Designing a nanobody against an AsnC/Lrp ligand binding domain

The starting design is a 116-residue nanobody that sits along a strand and an adjoining helix of its target, an AsnC/Lrp ligand binding domain-containing transcription regulator from the TACK group. All structures and binding changes described here are computed predictions, not measurements.

Target: MIYPLLSACVLIRTVHGRFEDVVSSFRNWKAVKRVFPTLGRYDVVVDLEVSDLKELSATVLRMGNFAGVVFSETLVEIQR

Starting design: QVQLQESGGGLVQPGGSLRLSCAASGDVPSIIIVGWYRQSPGKQRELVATIVGKNNTIHVYSVKGRFTISRENAKNAWYLQMNSLKPEDTGVYYCHAKTRSGRDSWGQGTQVTVSS

This is the structural model for those sequences.
Amino acid sequence: MIYPLLSACVLIRTVHGRFEDVVSSFRNWKAVKRVFPTLGRYDVVVDLEVSDLKELSATVLRMGNFAGVVFSETLVEIQR
Amino acid sequence: QVQLQESGGGLVQPGGSLRLSCAASGDVPSIIIVGWYRQSPGKQRELVATIVGKNNTIHVYSVKGRFTISRENAKNAWYLQMNSLKPEDTGVYYCHAKTRSGRDSWGQGTQVTVSS
Repeated sequence: MIYPLLSACVLIRTVHGRFEDVVSSFRNWKAVKRVFPTLGRYDVVVDLEVSDLKELSATVLRMGNFAGVVFSETLVEIQR
Repeated sequence: QVQLQESGGGLVQPGGSLRLSCAASGDVPSIIIVGWYRQSPGKQRELVATIVGKNNTIHVYSVKGRFTISRENAKNAWYLQMNSLKPEDTGVYYCHAKTRSGRDSWGQGTQVTVSS
């Protein structure tokens, strides 16, 4: 065992017209396992795998700073 | 140069609610991450929830739908609203802040006890 991985689900609200750019951009990020658009309170869902909480926080900050992201909510499963 | 002070802990019955507060002073504009951690008896301090940047929250799965981290811009304050409390939520809750330069600050902690 080399690294415990953290699995997280990021739920993203975007401004109108921006979700496609968010999906196409985030799909290429190393930590992103998958990304897809959705309906409802959120516009984009991202499944992440990261090595620790520091990387999680940095990744979420980077997502939040992407043009068109209004807010996000992330759920993380902490492994022992 | 950031100082944090927690409040709002206490004794509550299962199913009850508490609202924890974290007041920040000092170089507050430099803060980019604020989080709540808890330490249960016999366990290591663990993440509960974090707010990153302006409007990006992170919660651990075990508190999904029960706890909500938030901020009040006008008061340099962050909150953890804890609903539907369970005995396993018992512990000392700490506020944590990380600045743009990477410095970490911790409060002294507030006790939450969930017991019948």

Numbering is sequential along each chain, with no antibody scheme. The binder's N55, T57, H59 and Y61 form backbone hydrogen bonds with target strand residues S72, T74 and V76. In CDR2, V52 and I58 rest against the target helix at L56, V60 and L61. Framework residues L47, V60 and K64 add packing against target L53, L75, V76 and I78.

Design 1. The modeled complex suggests that I33→V + N56→A loosens binding relative to the start. In CDR1, the shorter valine loses a faint contact with target S57. In CDR2, alanine gives up a hydrogen bond to target S72, while neighboring N55 gains bonds to the target backbone at G64 and V70. With both losses and gains, the contacts do not settle the cause.

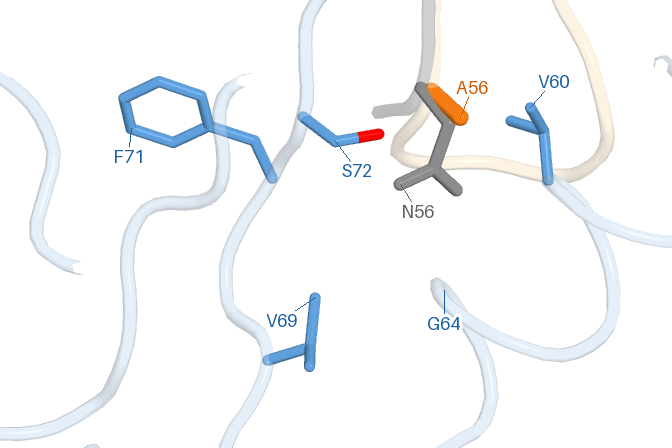
N56→A is shown near target V60, G64 and S72, with the old side chain gray, the new one orange and target residues blue. Dashes in these pictures mark polar contacts in a single prediction; some don't hold up in repeat predictions, and the text doesn't count them.

Design 2. Predicted binding, given N55→D + N56→F, drops sharply from the start. Originally, N55 lies against target F71 and N56 hydrogen bonds to target S72; now the binder cannot be placed reliably. A new charge, a bulky ring or both may be hard to accommodate where the backbones pair.

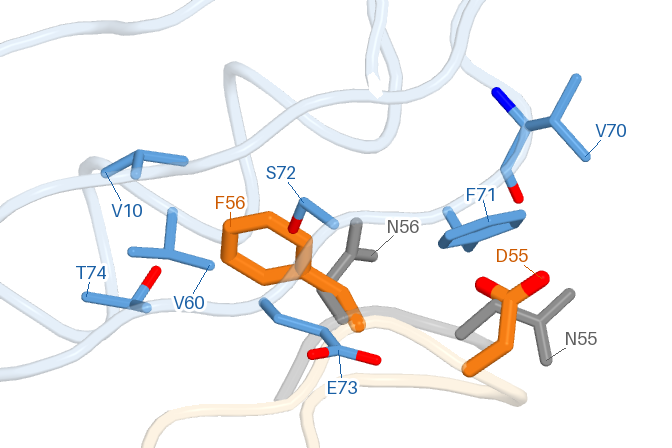
N55→D + N56→F is laid onto the earlier pose beside target V70, F71, S72 and E73.

Design 3. If I33→V + N56→G is applied to the starting design, binding is expected to go far down. No dependable arrangement of the chains emerges. This differs from design 1 only in having glycine for alanine at 56, so extra backbone freedom or the missing methyl group probably unsettles CDR2 beside target S72.

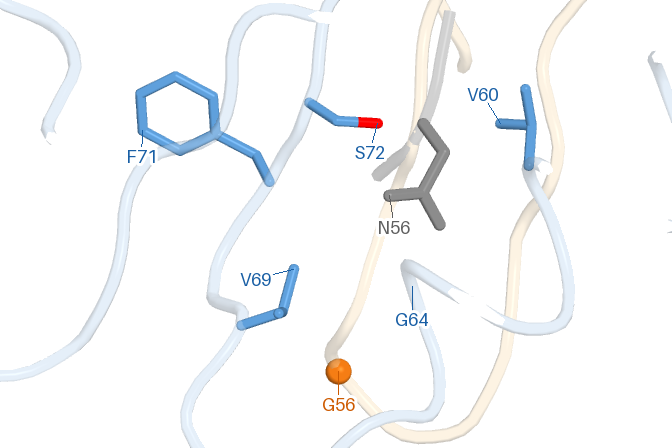
N56→G is overlaid on the earlier pose near target V60, F71 and S72.

Design 4. The model suggests that I33→V + K98→E greatly tightens binding over the start. In CDR3, K98 has no lasting target contact, whereas E98 forms a salt bridge with target K54. V33 still grazes target S57, which binder V52 now also packs against. Reversing the charge near a lysine is the likelier explanation, although it is not tested alone. Both substitutions are carried forward.

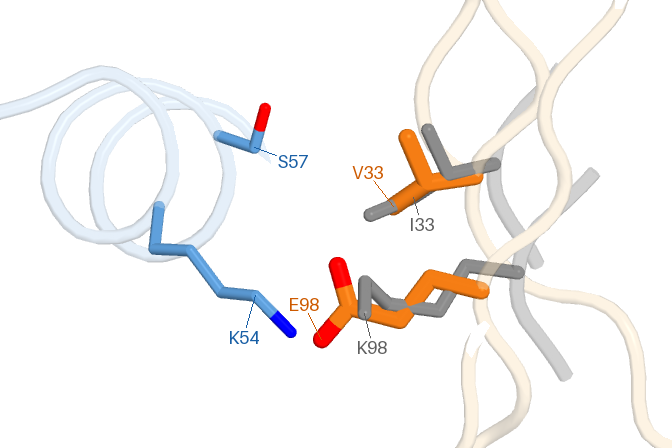
I33→V + K98→E is shown with target K54 and S57.

Design 5. Given V33→Y + N55→G, predicted binding falls far below that of design 4, the best design so far. The binder's position becomes uncertain. Tyrosine adds a large ring where valine just reaches target S57, and glycine removes the side chain beside target F71. Crowding, a more flexible strand or both could be responsible.

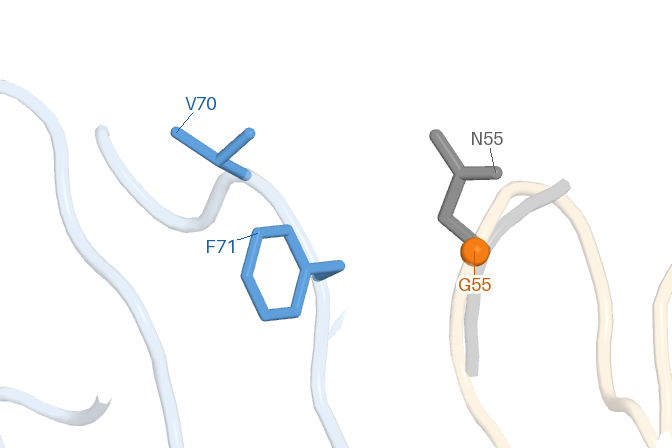
N55→G is shown beside target V70 and F71.

Design 6. With N56→I + I58→M applied to design 4, binding is expected to go down steeply. Beforehand, N56 hydrogen bonds to target S72 and I58 nestles among target L56, V60 and T74; afterward, there is no trustworthy complex to inspect. Isoleucine has no polar side-chain group, and the longer, flexible methionine may fit the hydrophobic patch less well.

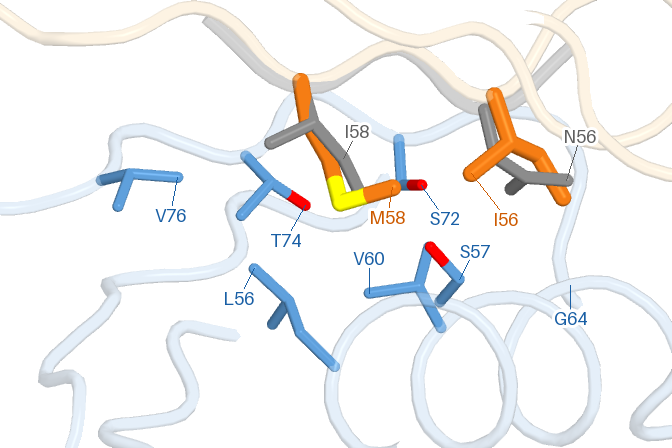
N56→I + I58→M is shown among target L56, V60, S72 and T74.

Design 7. Modeling suggests that I58→V + E98→I loosens binding greatly compared with design 4. The binder finds no settled placement. Valine offers one carbon less to target L56, V60 and T74, and isoleucine cannot form the salt bridge with target K54, so two separate anchors may be weakened together.

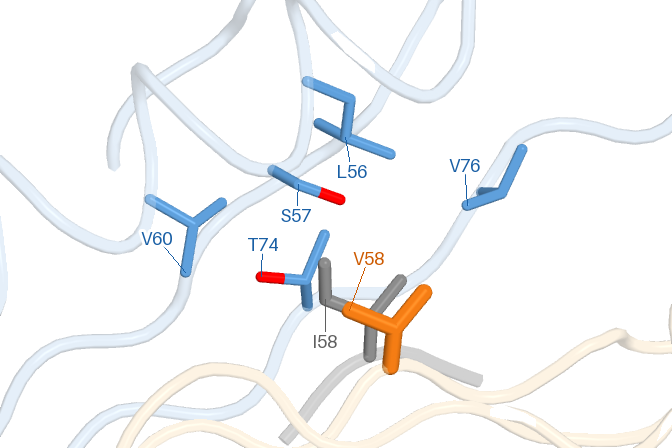
I58→V is shown with target L56, V60, T74 and V76.

Design 8. Computed binding, given V33→I + G53→R, drops far below that of design 4. The replaced residues only brush target S57 and L61, and the new contacts cannot be read reliably. Since isoleucine at 33 is accommodated in the starting design, suspicion falls on arginine, which may be too large for this CDR2 position beside the helix.

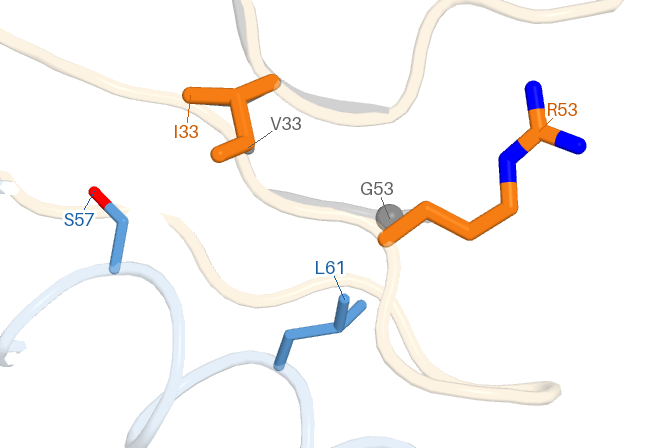
V33→I + G53→R is laid onto the earlier pose near target S57 and L61.

Design 9. If design 4 receives V52→L + E98→T, binding is predicted to go down markedly. How the chains meet is left unresolved. V52 fits against target S57, V60 and L61, where leucine's different shape may be awkward, and threonine lacks the charge that pairs E98 with target K54.

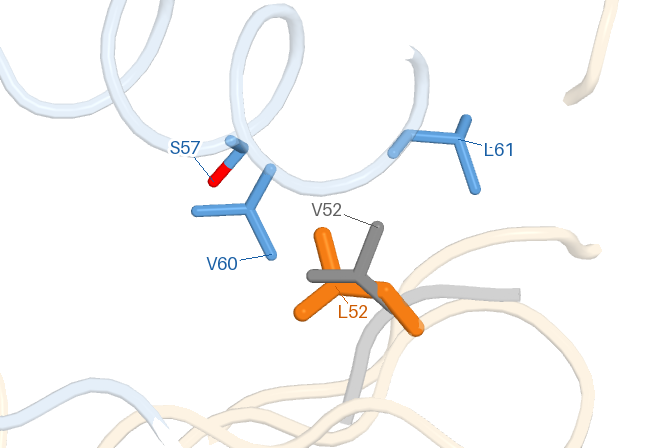
V52→L is shown against target S57, V60 and L61.

Design 10. The modeled complex suggests that N56→A + T99→S tightens binding relative to design 4. A56 loses the hydrogen bond to target S72 and only skims it and target V60, but N55 gains packing and a backbone-directed hydrogen bond at target G64. Neither residue at CDR3 position 99 holds a target contact. Alanine may let N55 settle closer, yet it also appears in the weaker design 1, so the surrounding sequence or S99 presumably matters. Both substitutions are kept.

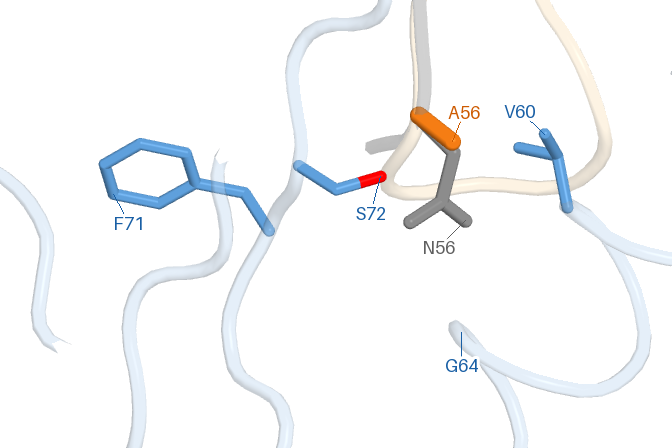
N56→A is shown with target V60, G64, F71 and S72.

Design 11. Predicted binding, given I32→M + D104→Q, drops sharply from design 10. In CDR1, methionine turns a glancing contact with target L61 into fuller packing. In CDR3, however, glutamine loses the salt bridge that D104 makes with target K54, and E98 stops packing against that lysine. The losses around K54 appear to outweigh the hydrophobic gain.

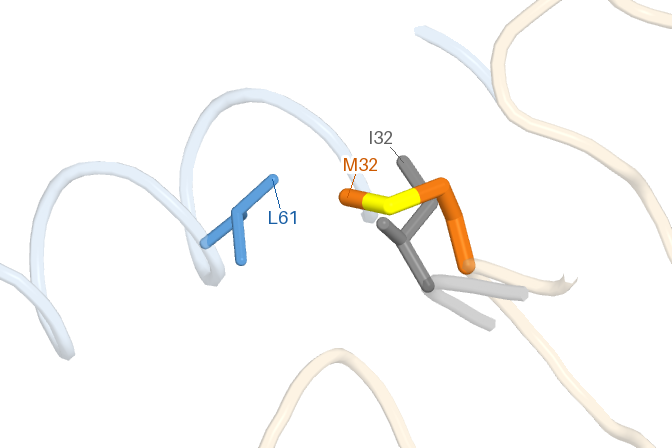
I32→M is shown beside target L61.

Design 12. If T57→E + H59→V is applied to design 10, binding is expected to go far down. The original CDR2 residues pair with the target backbone at S72, T74 and V76, while the variant has no well-defined placement. Those bonds use main-chain atoms, so they do not directly explain the loss; the side chains may help keep the strands aligned.

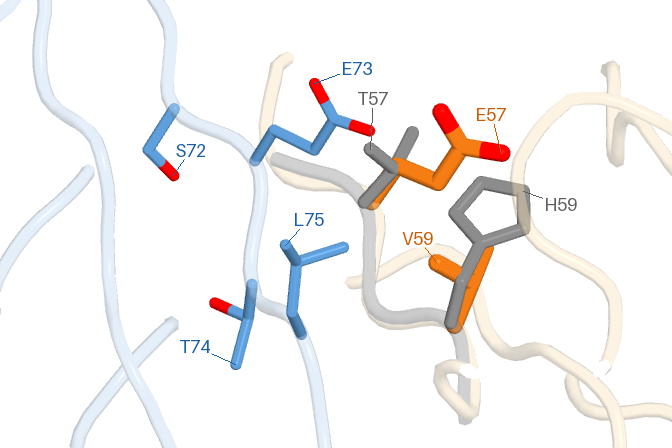
T57→E + H59→V is shown along target S72, E73, T74 and L75.

Design 13. The model suggests that V33→F + N55→E greatly loosens binding versus design 10. Phenylalanine gains packing against target S57 and L61. Glutamate keeps the main-chain bond with target S72 but loses the hydrogen bonds to the target backbone at G64 and V70. Asparagine's amide can donate to backbone carbonyls and a carboxylate cannot, which plausibly contributes.

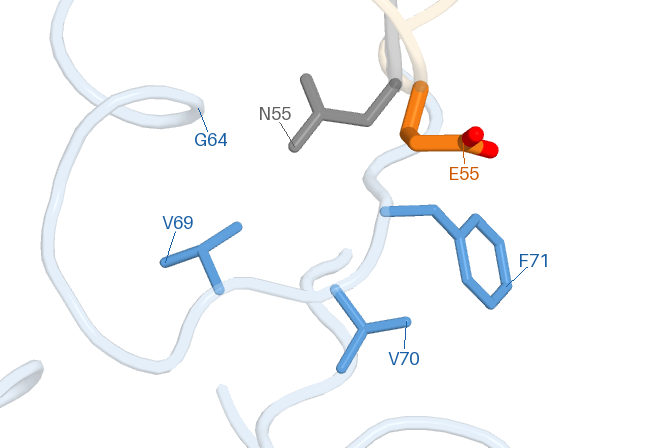
N55→E is shown near target G64, V69, V70 and F71.

Design 14. Given E98→W + G102→Q, computed binding drops below that of design 10. Tryptophan still lies against target K54 but makes no salt bridge. Also in CDR3, the backbone hydrogen bond from G102 to that lysine disappears with glutamine. Packing alone seems a poor replacement for these polar contacts.

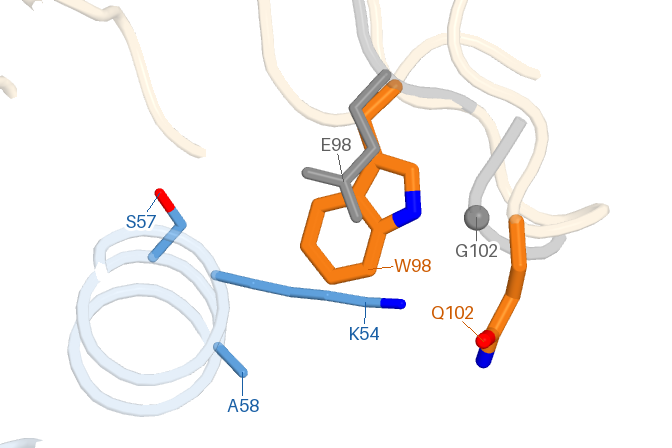
E98→W + G102→Q is shown with target K54, S57 and A58.

Design 15. If V34→S is applied to design 10, binding is predicted to go up. Neither valine nor serine at this CDR1 position makes a persistent target contact, so the contacts do not explain the gain. An indirect effect on the binder's shape is possible. The substitution is carried forward.

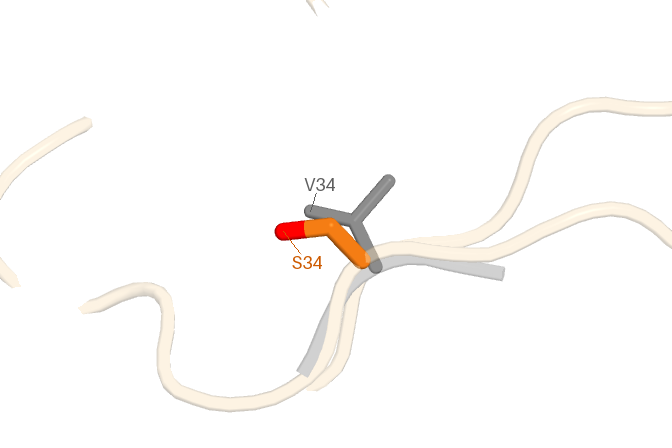
V34→S is shown with no target residue close enough to draw.

Design 16. The modeled complex suggests that N55→A + G102→I greatly loosens binding versus design 15, the best design so far. Alanine retains contact with target F71 and S72 but forfeits the hydrogen bonds to target G64 and V70. Isoleucine loses the backbone bond to target K54, and E98's packing there also goes. Both polar sites probably suffer.

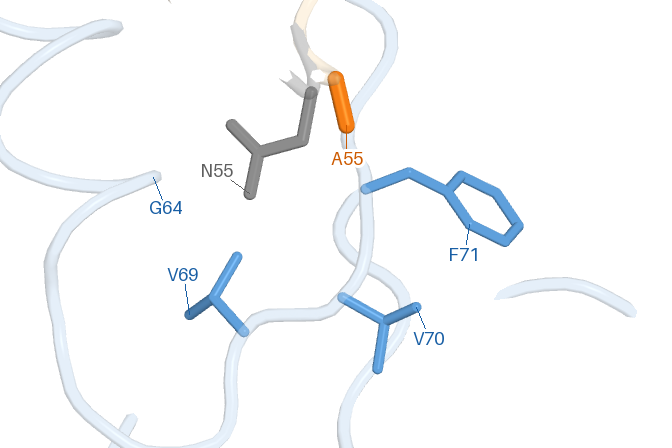
N55→A is shown near target G64, V69, V70 and F71.

Design 17. Predicted binding, given V52→L + N55→L, drops steeply from design 15. L52 still meets target S57 and L61, but both it and binder I58 lose their packing against target V60, suggesting that the larger residue disturbs the fit. L55 resembles asparagine in size yet cannot supply its hydrogen bonds to target G64 and V70.

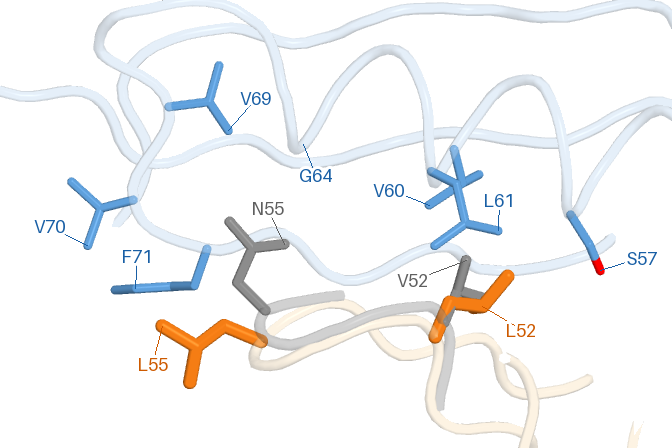
V52→L + N55→L is shown with target S57, V60, L61, G64, V70 and F71.

Design 18. If design 15 receives E98→L + G102→L, binding is expected to go down. Both leucines merely graze target K54, replacing a salt bridge and a backbone hydrogen bond. As in design 14, the lysine's charged tip seems better served by an acid and the backbone of a glycine.

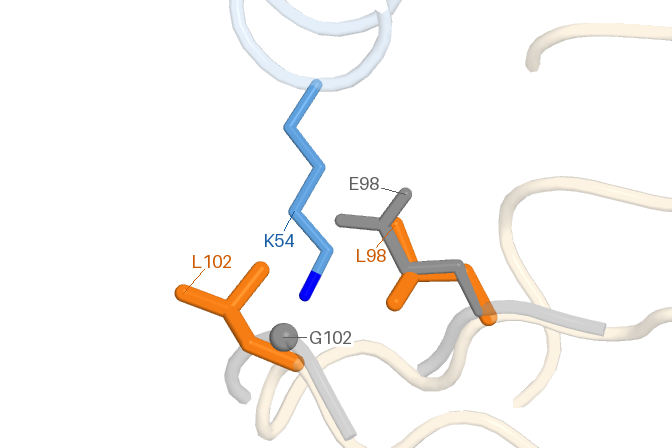
E98→L + G102→L is shown around target K54.

The best design overall is design 15, which carries I33→V + V34→S + N56→A + K98→E + T99→S. It is predicted to bind far better than the start, and its interface is modeled with confidence.

Final design: QVQLQESGGGLVQPGGSLRLSCAASGDVPSIIVSGWYRQSPGKQRELVATIVGKNATIHVYSVKGRFTISRENAKNAWYLQMNSLKPEDTGVYYCHAESRSGRDSWGQGTQVTVSS

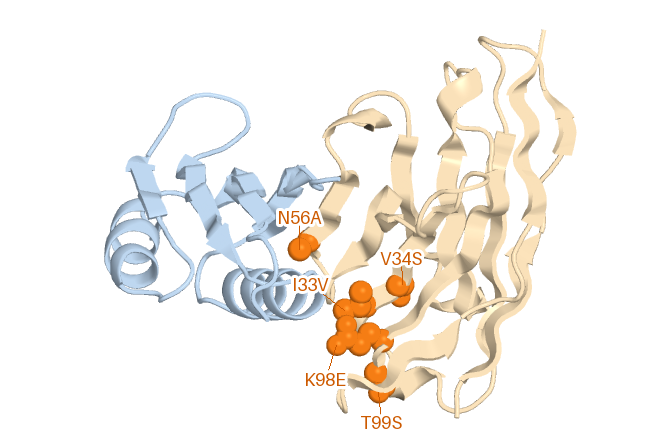
The final complex shows the target in pale blue and the binder in pale orange, with side chains that differ from the start as orange spheres.

The predictions favor a binder that pairs its backbone with the target strand through positions 55, 57, 59 and 61, with asparagine at 55 to reach the backbone of target G64 and V70. They favor branched hydrophobic residues, V52 and I58, against the target helix, and they surround target K54 with two acids, E98 and D104, and the backbone of G102. The framework supports this: Y37 and L47 cover target L53, binder V60 meets target V76 and I78, and E46 and K64 form salt bridges with target R80 and E73. Serine is favored at 34, for reasons the contacts leave open.

Because nearly all substitutions come in pairs, the cautions are inferences. The predictions disfavor replacing N55, T57 or H59, reshaping the side chains at 52 or 58, adding much bulk at 33, 53 or 56, placing glycine at 56, and trading any polar partner of target K54 for hydrophobic contact.